# Mutations in a minibinder against a Ruminococcus GTPase family protein

The target is a GTPase family protein from Ruminococcus, or possibly one domain of it.

Target sequence: MYENYRREDIENHIHKIGFHPLDVMVTGATGAGKSSTLNSFFDKVVAKVGEGVDPETMELSAYSLTDQMRFWDMPGLGDGIQRDVAHAKKITDLLLRTHHERFYFLDMAVIIVEAGTRDIGTTLNLMEHVLRGNLPADRILVALNQADFAMKGRHWDARHNCPDAVLKAYLEERADSLKRRIYESTGIRLCRPVYYSARYRYHIDKLYDLIIDHMPDSPRKISA

Starting minibinder, 82 residues: MEEIKREMIALYREAKAALKRGEVSEEEVEALERRFEEVWARFEERAEREGLPEGRYSLYIMIRFYFELLVDELRALVEARR

Modelled complex:
Amino acid sequence: MYENYRREDIENHIHKIGFHPLDVMVTGATGAGKSSTLNSFFDKVVAKVGEGVDPETMELSAYSLTDQMRFWDMPGLGDGIQRDVAHAKKITDLLLRTHHERFYFLDMAVIIVEAGTRDIGTTLNLMEHVLRGNLPADRILVALNQADFAMKGRHWDARHNCPDAVLKAYLEERADSLKRRIYESTGIRLCRPVYYSARYRYHIDKLYDLIIDHMPDSPRKISA
Amino acid sequence: MEEIKREMIALYREAKAALKRGEVSEEEVEALERRFEEVWARFEERAEREGLPEGRYSLYIMIRFYFELLVDELRALVEARR
Repeated sequence: MYENYRREDIENHIHKIGFHPLDVMVTGATGAGKSSTLNSFFDKVVAKVGEGVDPETMELSAYSLTDQMRFWDMPGLGDGIQRDVAHAKKITDLLLRTHHERFYFLDMAVIIVEAGTRDIGTTLNLMEHVLRGNLPADRILVALNQADFAMKGRHWDARHNCPDAVLKAYLEERADSLKRRIYESTGIRLCRPVYYSARYRYHIDKLYDLIIDHMPDSPRKISA
Repeated sequence: MEEIKREMIALYREAKAALKRGEVSEEEVEALERRFEEVWARFEERAEREGLPEGRYSLYIMIRFYFELLVDELRALVEARR
């Protein structure tokens, strides 16, 4: 299903702006389903050869939507103060890493958050201490995983693979609340988060749409 | 260049195997790091000489990043066993 999902749109955009591959980091709290999101994205989409998927990167948890867009799984945060500081430092160093052609290597960040959690402290710390000042706000996206379990498994319609009206309203409010709370705490104004379920492959297309629709118009240049 | 990539991935696999076994000495961790730096130096020299495209160069940056994460875990394991 996702092997050629909007491939022409991605290729046209990359060709227009003149840089590729687009390198996207995927991050979030430990247990938010970061790796399961990437596996749900790419286990069916990872072409064996010839579609721009580099076989060597499959072992390193590197994923490609096309040969022009790559996703890099980052260490989770929320594992203890010392580990979080070490991981935050390595992620920050990577965000500042450059090609010897004088452009920053990473282009975007996607932050995975559990739809059912009310504690966004790890997300706020990431925004405040890792991303702010290192990655422009229009290159930061947030997505709410585990939409199926946001109300502890209640109100998920398994027959139709979607939330019922109660869960849908809850998820809509959670997306709006997350955007608002991030802005109130950090001043960072983000696009409205998409909610999805990696486990049930629900709204994976909406997550692709969020990423594709927000591909940057220019590379991240190093200040001259 | 493919041989250099295979060498880096082999070192990554070796570090990952050491972490999975739960046994590693400080000397083994240092040897892994030294061997990776030697391969990295060869990579940089060859990338400079042959002109590696940005998309290919960034792949090696990420290989190094993931290797360094494993080394951090191995060092934590060494410290925990003292």

The target site has a hydrophobic centre, including W72, M74, L94 and F105, bordered by the basic residues R70, R83, K90 and R97. The starting binder meets it mainly through helix 3.

All structures and outcomes here are computed, from assessment of the interface in predicted complexes, and none is measured. Each mutant is compared with the parent, the best design so far. Mutations are always in the binder, on helix 3 unless stated otherwise.

## M62->F and A76->I

M62 rests against target W72, L94 and F105, while A76 has no steady contact. The double mutation is predicted to enhance affinity, and this mutant becomes the parent. F62 keeps target W72 and L94 and trades F105 for D23, M74 and L106, while I76 grazes target Q82 and R83. The ring plausibly fills the hydrophobic centre better, though either mutation may contribute.

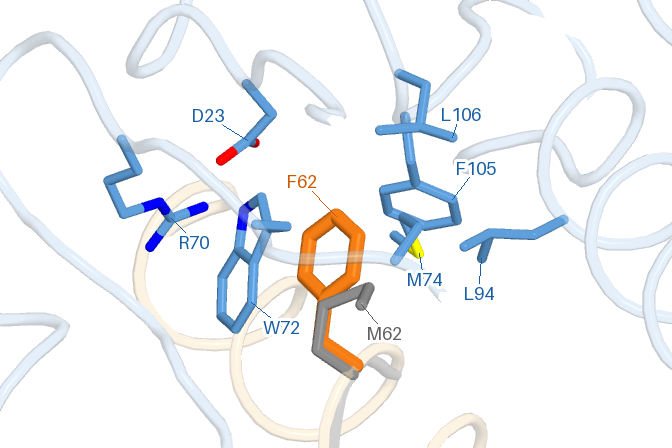
M62->F beside target W72, M74, L94 and L106, with the old side chain gray, the new one orange and target residues blue. Dashes in these pictures mark polar contacts in a single prediction; the text goes by what most predictions agree on, which may be fewer bonds.

## G55->D and F62->I

The G55 backbone hydrogen-bonds to target R70, and F62 sits in the hydrophobic centre. This pair probably impairs predicted binding, so the parent stays. D55 keeps the bond and adds target P21, but I62 reaches only target W72 and F105. The shorter, branched side chain may leave the centre underfilled.

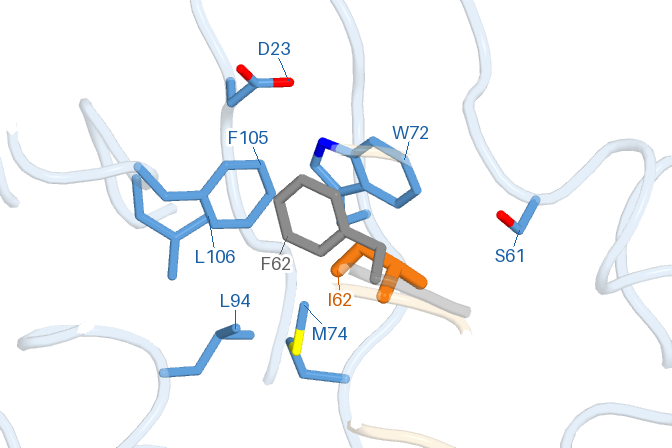
F62->I among target D23, W72, M74, L94 and F105.

## E54->Y and I61->V

E54 touches target H20 and H99, and I61 touches target R97 and F105. There is reason to expect stronger binding, and both mutations are kept. Y54 adds target F19, P21 and F105, and hydrogen-bonds to the F105 backbone. V61 retains the same partners, so the broader aromatic packing at 54 is the likelier cause.

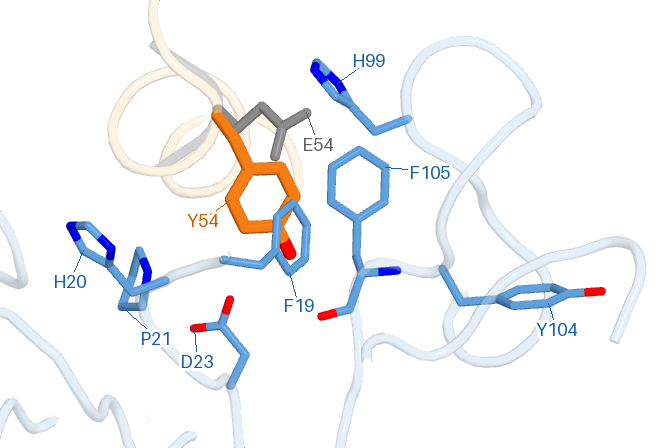
E54->Y beside target F19, H20, P21, H99 and F105.

## Y57->K and I76->R

Y57 lies against target H99 and F105, and I76 against target Q82 and R83. The change is predicted to reduce affinity greatly and is discarded. No reliable bound arrangement emerges. Losing hydrophobic packing while adding positive charge near a basic surface could explain this.

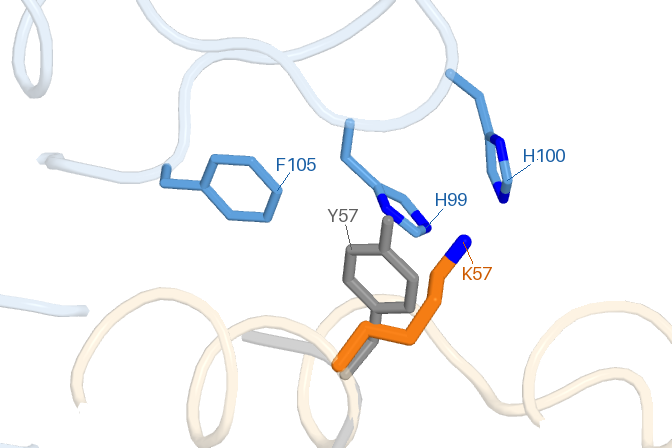
Y57->K overlaid on the parent's pose, near target H99, H100 and F105.

## Y66->F and D72->A

Y66 contacts target L60 and W72 and hydrogen-bonds to the target D73 backbone. Binder D72 forms a salt bridge with target K90. The pair probably improves modelled binding and is carried forward. F66 lies against target L60, W72 and D73, while A72 brushes target A86 and K90. Both polar interactions disappear, so they may not have repaid the cost of shedding water.

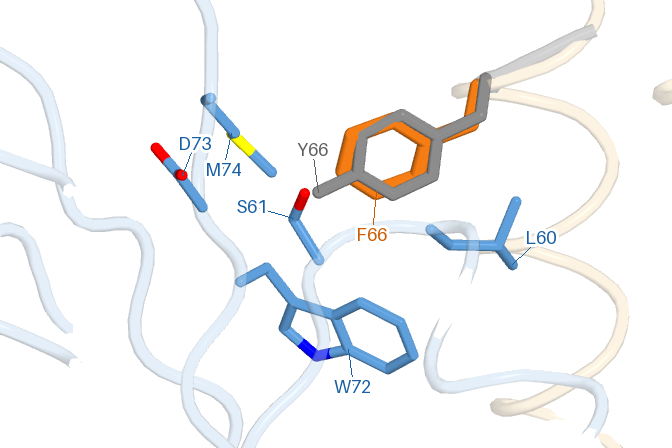
Y66->F beside target L60, W72 and D73.

## V61->R and E68->I

V61 touches target F105, and E68 touches target K90. Binding is expected to be much weaker, and the parent stands. The mutant cannot be placed on the target with confidence. Both mutations make the binder more positive near target K90 and R97, which may be unfavorable.

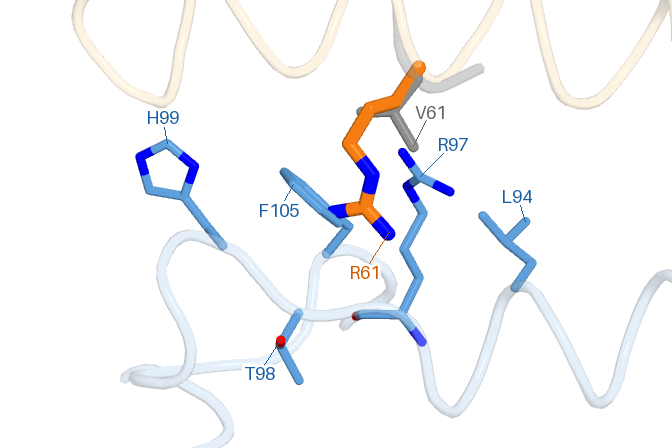
V61->R overlaid on the parent's pose, near target L94, R97 and F105.

## Y54->F and F65->D

Y54 contacts target H20, P21, H99, F103 and F105, while F65 covers target M74, K90, I91 and L94. The computed effect is a large loss of affinity, and neither mutation is kept. There is no dependable pose to inspect. Burying a carboxylate at 65 probably costs more than removing the hydroxyl at 54.

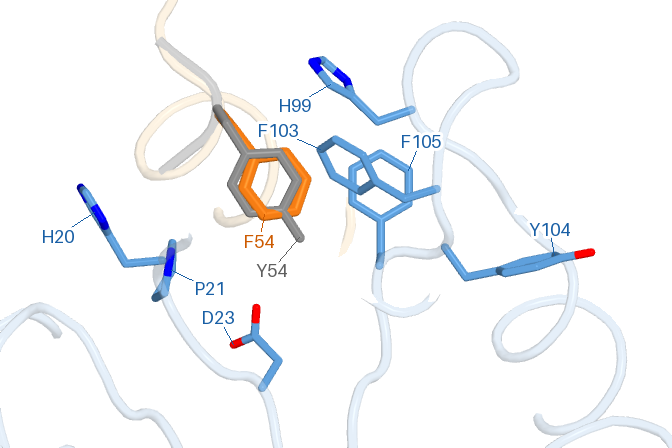
Y54->F overlaid on the parent's pose, near target H20, H99, F103 and F105.

## Y54->M and F66->S

Y54 hydrogen-bonds to the target F105 backbone, and F66 contacts target L60, W72 and D73. The pair probably impairs predicted binding severely and is dropped. M54 loses that bond and target P21, while S66 only skims target L60. Removing two rings likely leaves hydrophobic surface poorly covered.

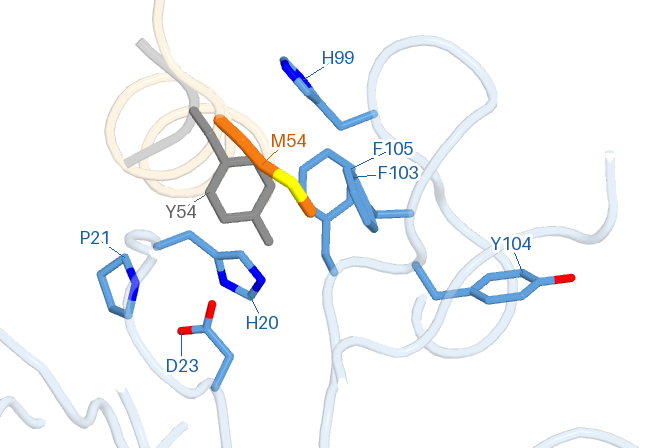
Y54->M beside target H20, P21, H99, F103 and F105.

## F62->M and F66->Y

These mutations restore the starting residues in place of two rings that contact target W72 and its neighbors. Weaker binding is expected, so the parent is retained. M62 reaches only target W72 and L94. Y66 regains its bond to the target D73 backbone but loses target L60, suggesting that this bond does not compensate for the reduced packing.

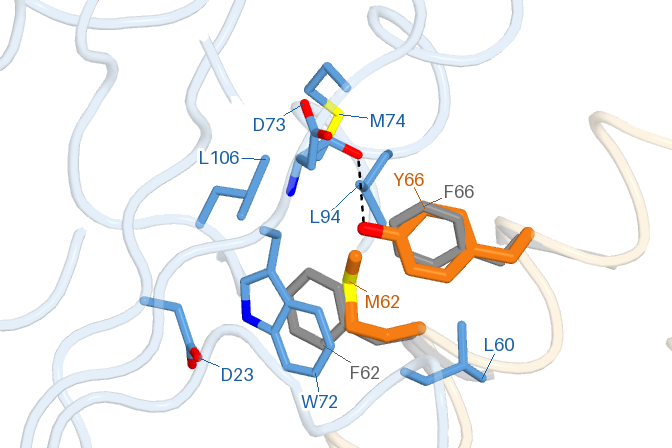
F62->M and F66->Y among target L60, W72, D73, M74 and L94.

## E44->K and V61->E

E44, on helix 2, has no steady contact, and V61 touches target F105. The change is predicted to be roughly affinity-neutral and is not adopted. K44 also lacks a steady partner, while E61 keeps target F105 and forms a salt bridge with target R97. The cost of desolvating the glutamate may offset that attraction.

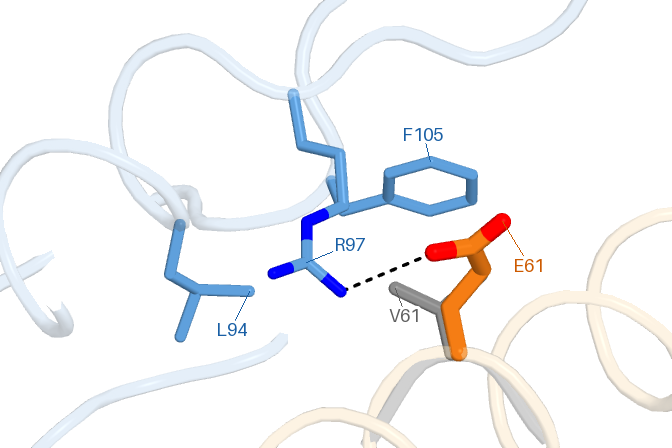
V61->E beside target L94, R97 and F105.

## Y54->I and E73->W

Y54 sits against the target patch around F103 and F105. E73 forms a salt bridge with target R83 and a hydrogen bond with target H87. The pair probably impairs modelled binding greatly, and the parent stays. No convincing complex results, possibly because isoleucine cannot match the ring's reach and tryptophan replaces a complementary charge with bulk.

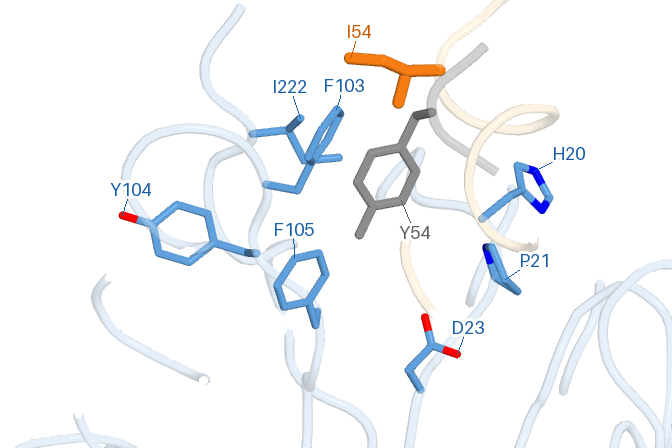
Y54->I with target H20, P21, F103 and F105.

## L69->F and E73->K

L69 rests on target P75 and K90, and E73 pairs with target R83 and H87. There is reason to expect far weaker binding, and the mutant is set aside. Its placement is uncertain. K73 may repel target R83, and F69 may crowd its neighbors.

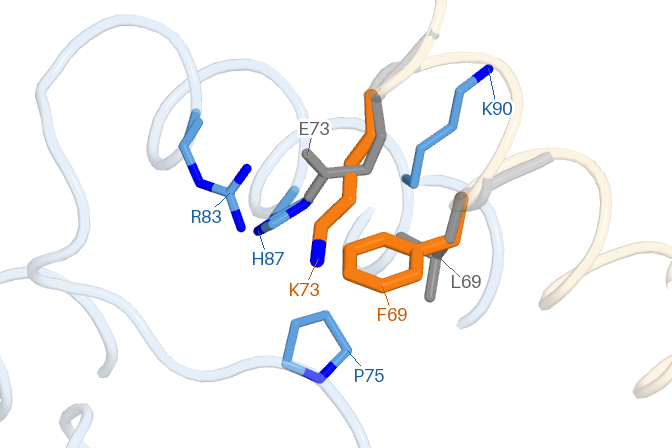
L69->F and E73->K overlaid on the parent's pose, near target P75, R83, H87 and K90.

## Y12->V and L69->F

Y12, on helix 1, contacts target L60, while L69 contacts target P75 and K90. The change is predicted to be strongly affinity-reducing and is discarded. V12 scarcely reaches target L60. F69 adds target H87, but binder F65 loses target I91 and other nearby contacts shift. The larger ring may displace helix 3, although lost packing at 12 could matter too.

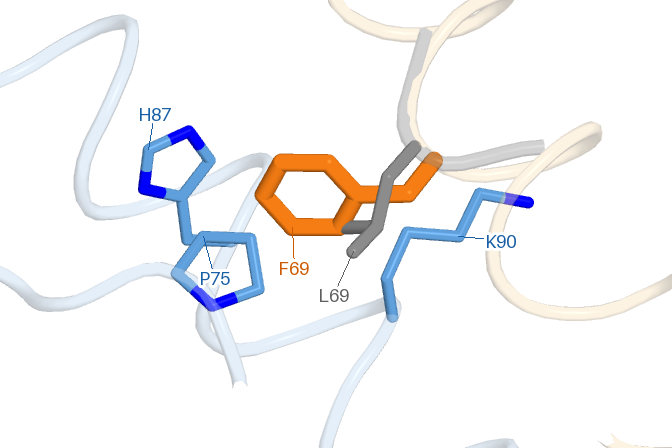
L69->F beside target P75, H87 and K90.

## E48->D, Y54->F and R64->E

E48, on helix 2, has no steady contact. Y54 hydrogen-bonds to the target F105 backbone, and R64 lies near the like charge of target R97. Together the mutations probably improve predicted binding, giving a new parent.

E64 forms a salt bridge with target R97, and D48 grazes target H100. F54 loses the hydrogen bond but contacts target F19, H99, F103 and F105. Turning repulsion into attraction is a likely explanation, though R64->E is not tested alone. The tolerance of F54 also points to F65->D as the problem in their earlier pairing.

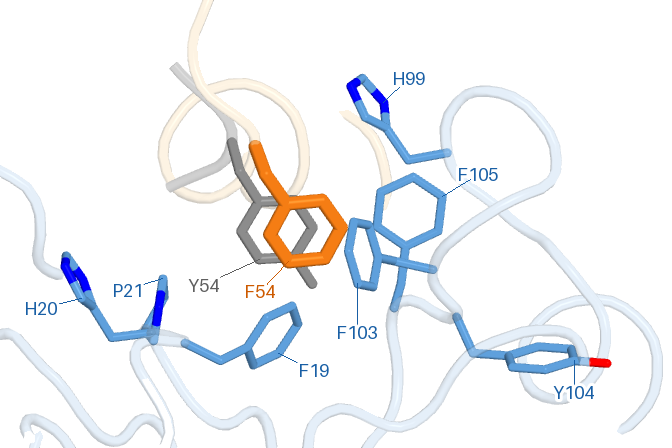
Y54->F beside target F19, H99, F103 and F105.

## F54->V, V61->R and F65->G

F54 occupies the target's aromatic patch, V61 touches target R97 and F105, and F65 covers target M74, K90, I91 and L94. Binding is expected to weaken sharply, so the parent stands. No trustworthy pose is found. The likely burdens are the loss of two rings and an arginine placed beside target R97.

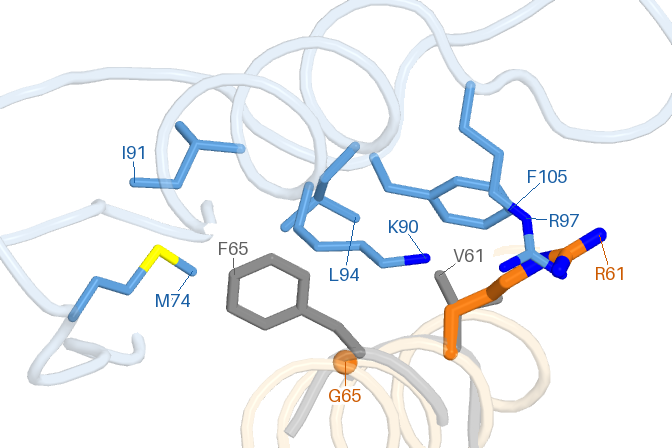
F65->G and V61->R overlaid on the parent's pose, near target M74, I91, L94 and R97.

## K5->R and W40->E

K5, on helix 1, forms a salt bridge with target D54, and W40, on helix 2, lightly touches target R97. The change is computed to reduce affinity and is not kept. R5 bridges both target D54 and E56, while E40 has no steady contact. These contacts do not readily explain the loss.

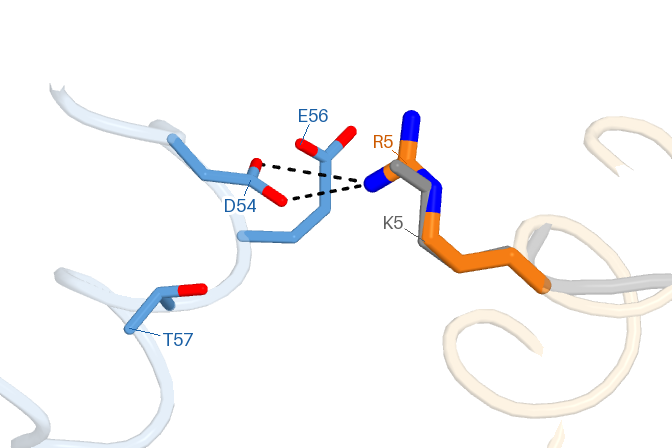
K5->R beside target D54, E56 and T57.

## F54->Y, E73->D and V78->L

F54 contacts target F19, H99, F103 and F105, E73 pairs with target R83 and H87, and V78 has no steady partner. The mutations probably make little difference to predicted binding, and the parent remains. Y54 regains target H20 and the bond to the target F105 backbone, D73 preserves both polar interactions, and L78 makes no steady contact. The hydroxyl at 54 appears dispensable.

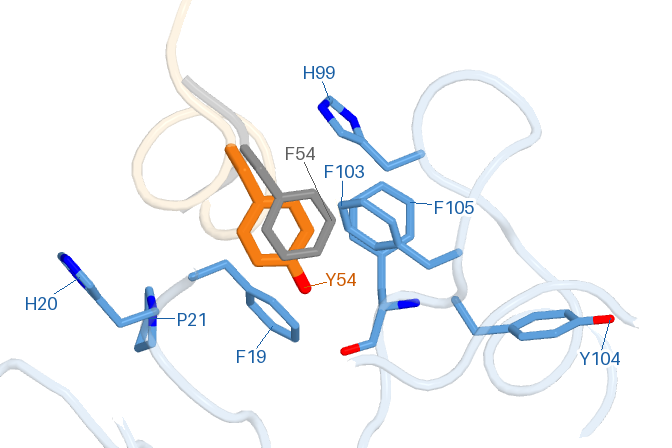
F54->Y beside target F19, H20, H99, F103 and F105.

## The final design and what the target favors

The best design is the E48->D, Y54->F, R64->E mutant, which is predicted to bind far better than the start. Relative to the start, it carries E48->D, E54->F, I61->V, M62->F, R64->E, Y66->F, D72->A and A76->I.

Final sequence: MEEIKREMIALYREAKAALKRGEVSEEEVEALERRFEEVWARFEERADREGLPFGRYSLYVFIEFFFELLVAELRILVEARR

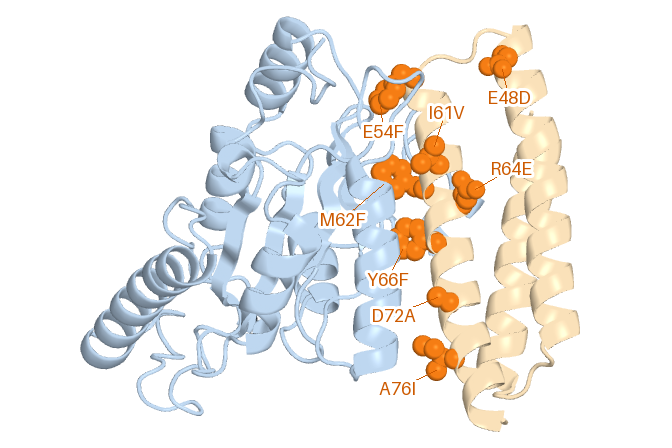
The whole final complex, with the target pale blue, the binder pale orange and side chains that differ from the start as orange spheres.

The predictions favor an aromatic face on binder helix 3, although every mutant combines mutations, so individual preferences are inferred. Phenylalanines at 62, 65 and 66 cover the target surface around L60, W72, M74 and L94. Phenylalanine or tyrosine at 54, together with binder Y57, covers target H99 and F105. Leucine suits position 69, and binder Y12 adds packing against target L60.

At the basic rim, the predictions favor glutamate at 64 facing target R97, and glutamate or aspartate at 73 facing target R83 and H87. Position 61 accepts valine or glutamate, and position 72 needs no salt bridge. The predictions argue against replacing the interface rings with smaller or polar side chains, putting phenylalanine at 69, or adding positive charge at 57, 61, 73 or 76.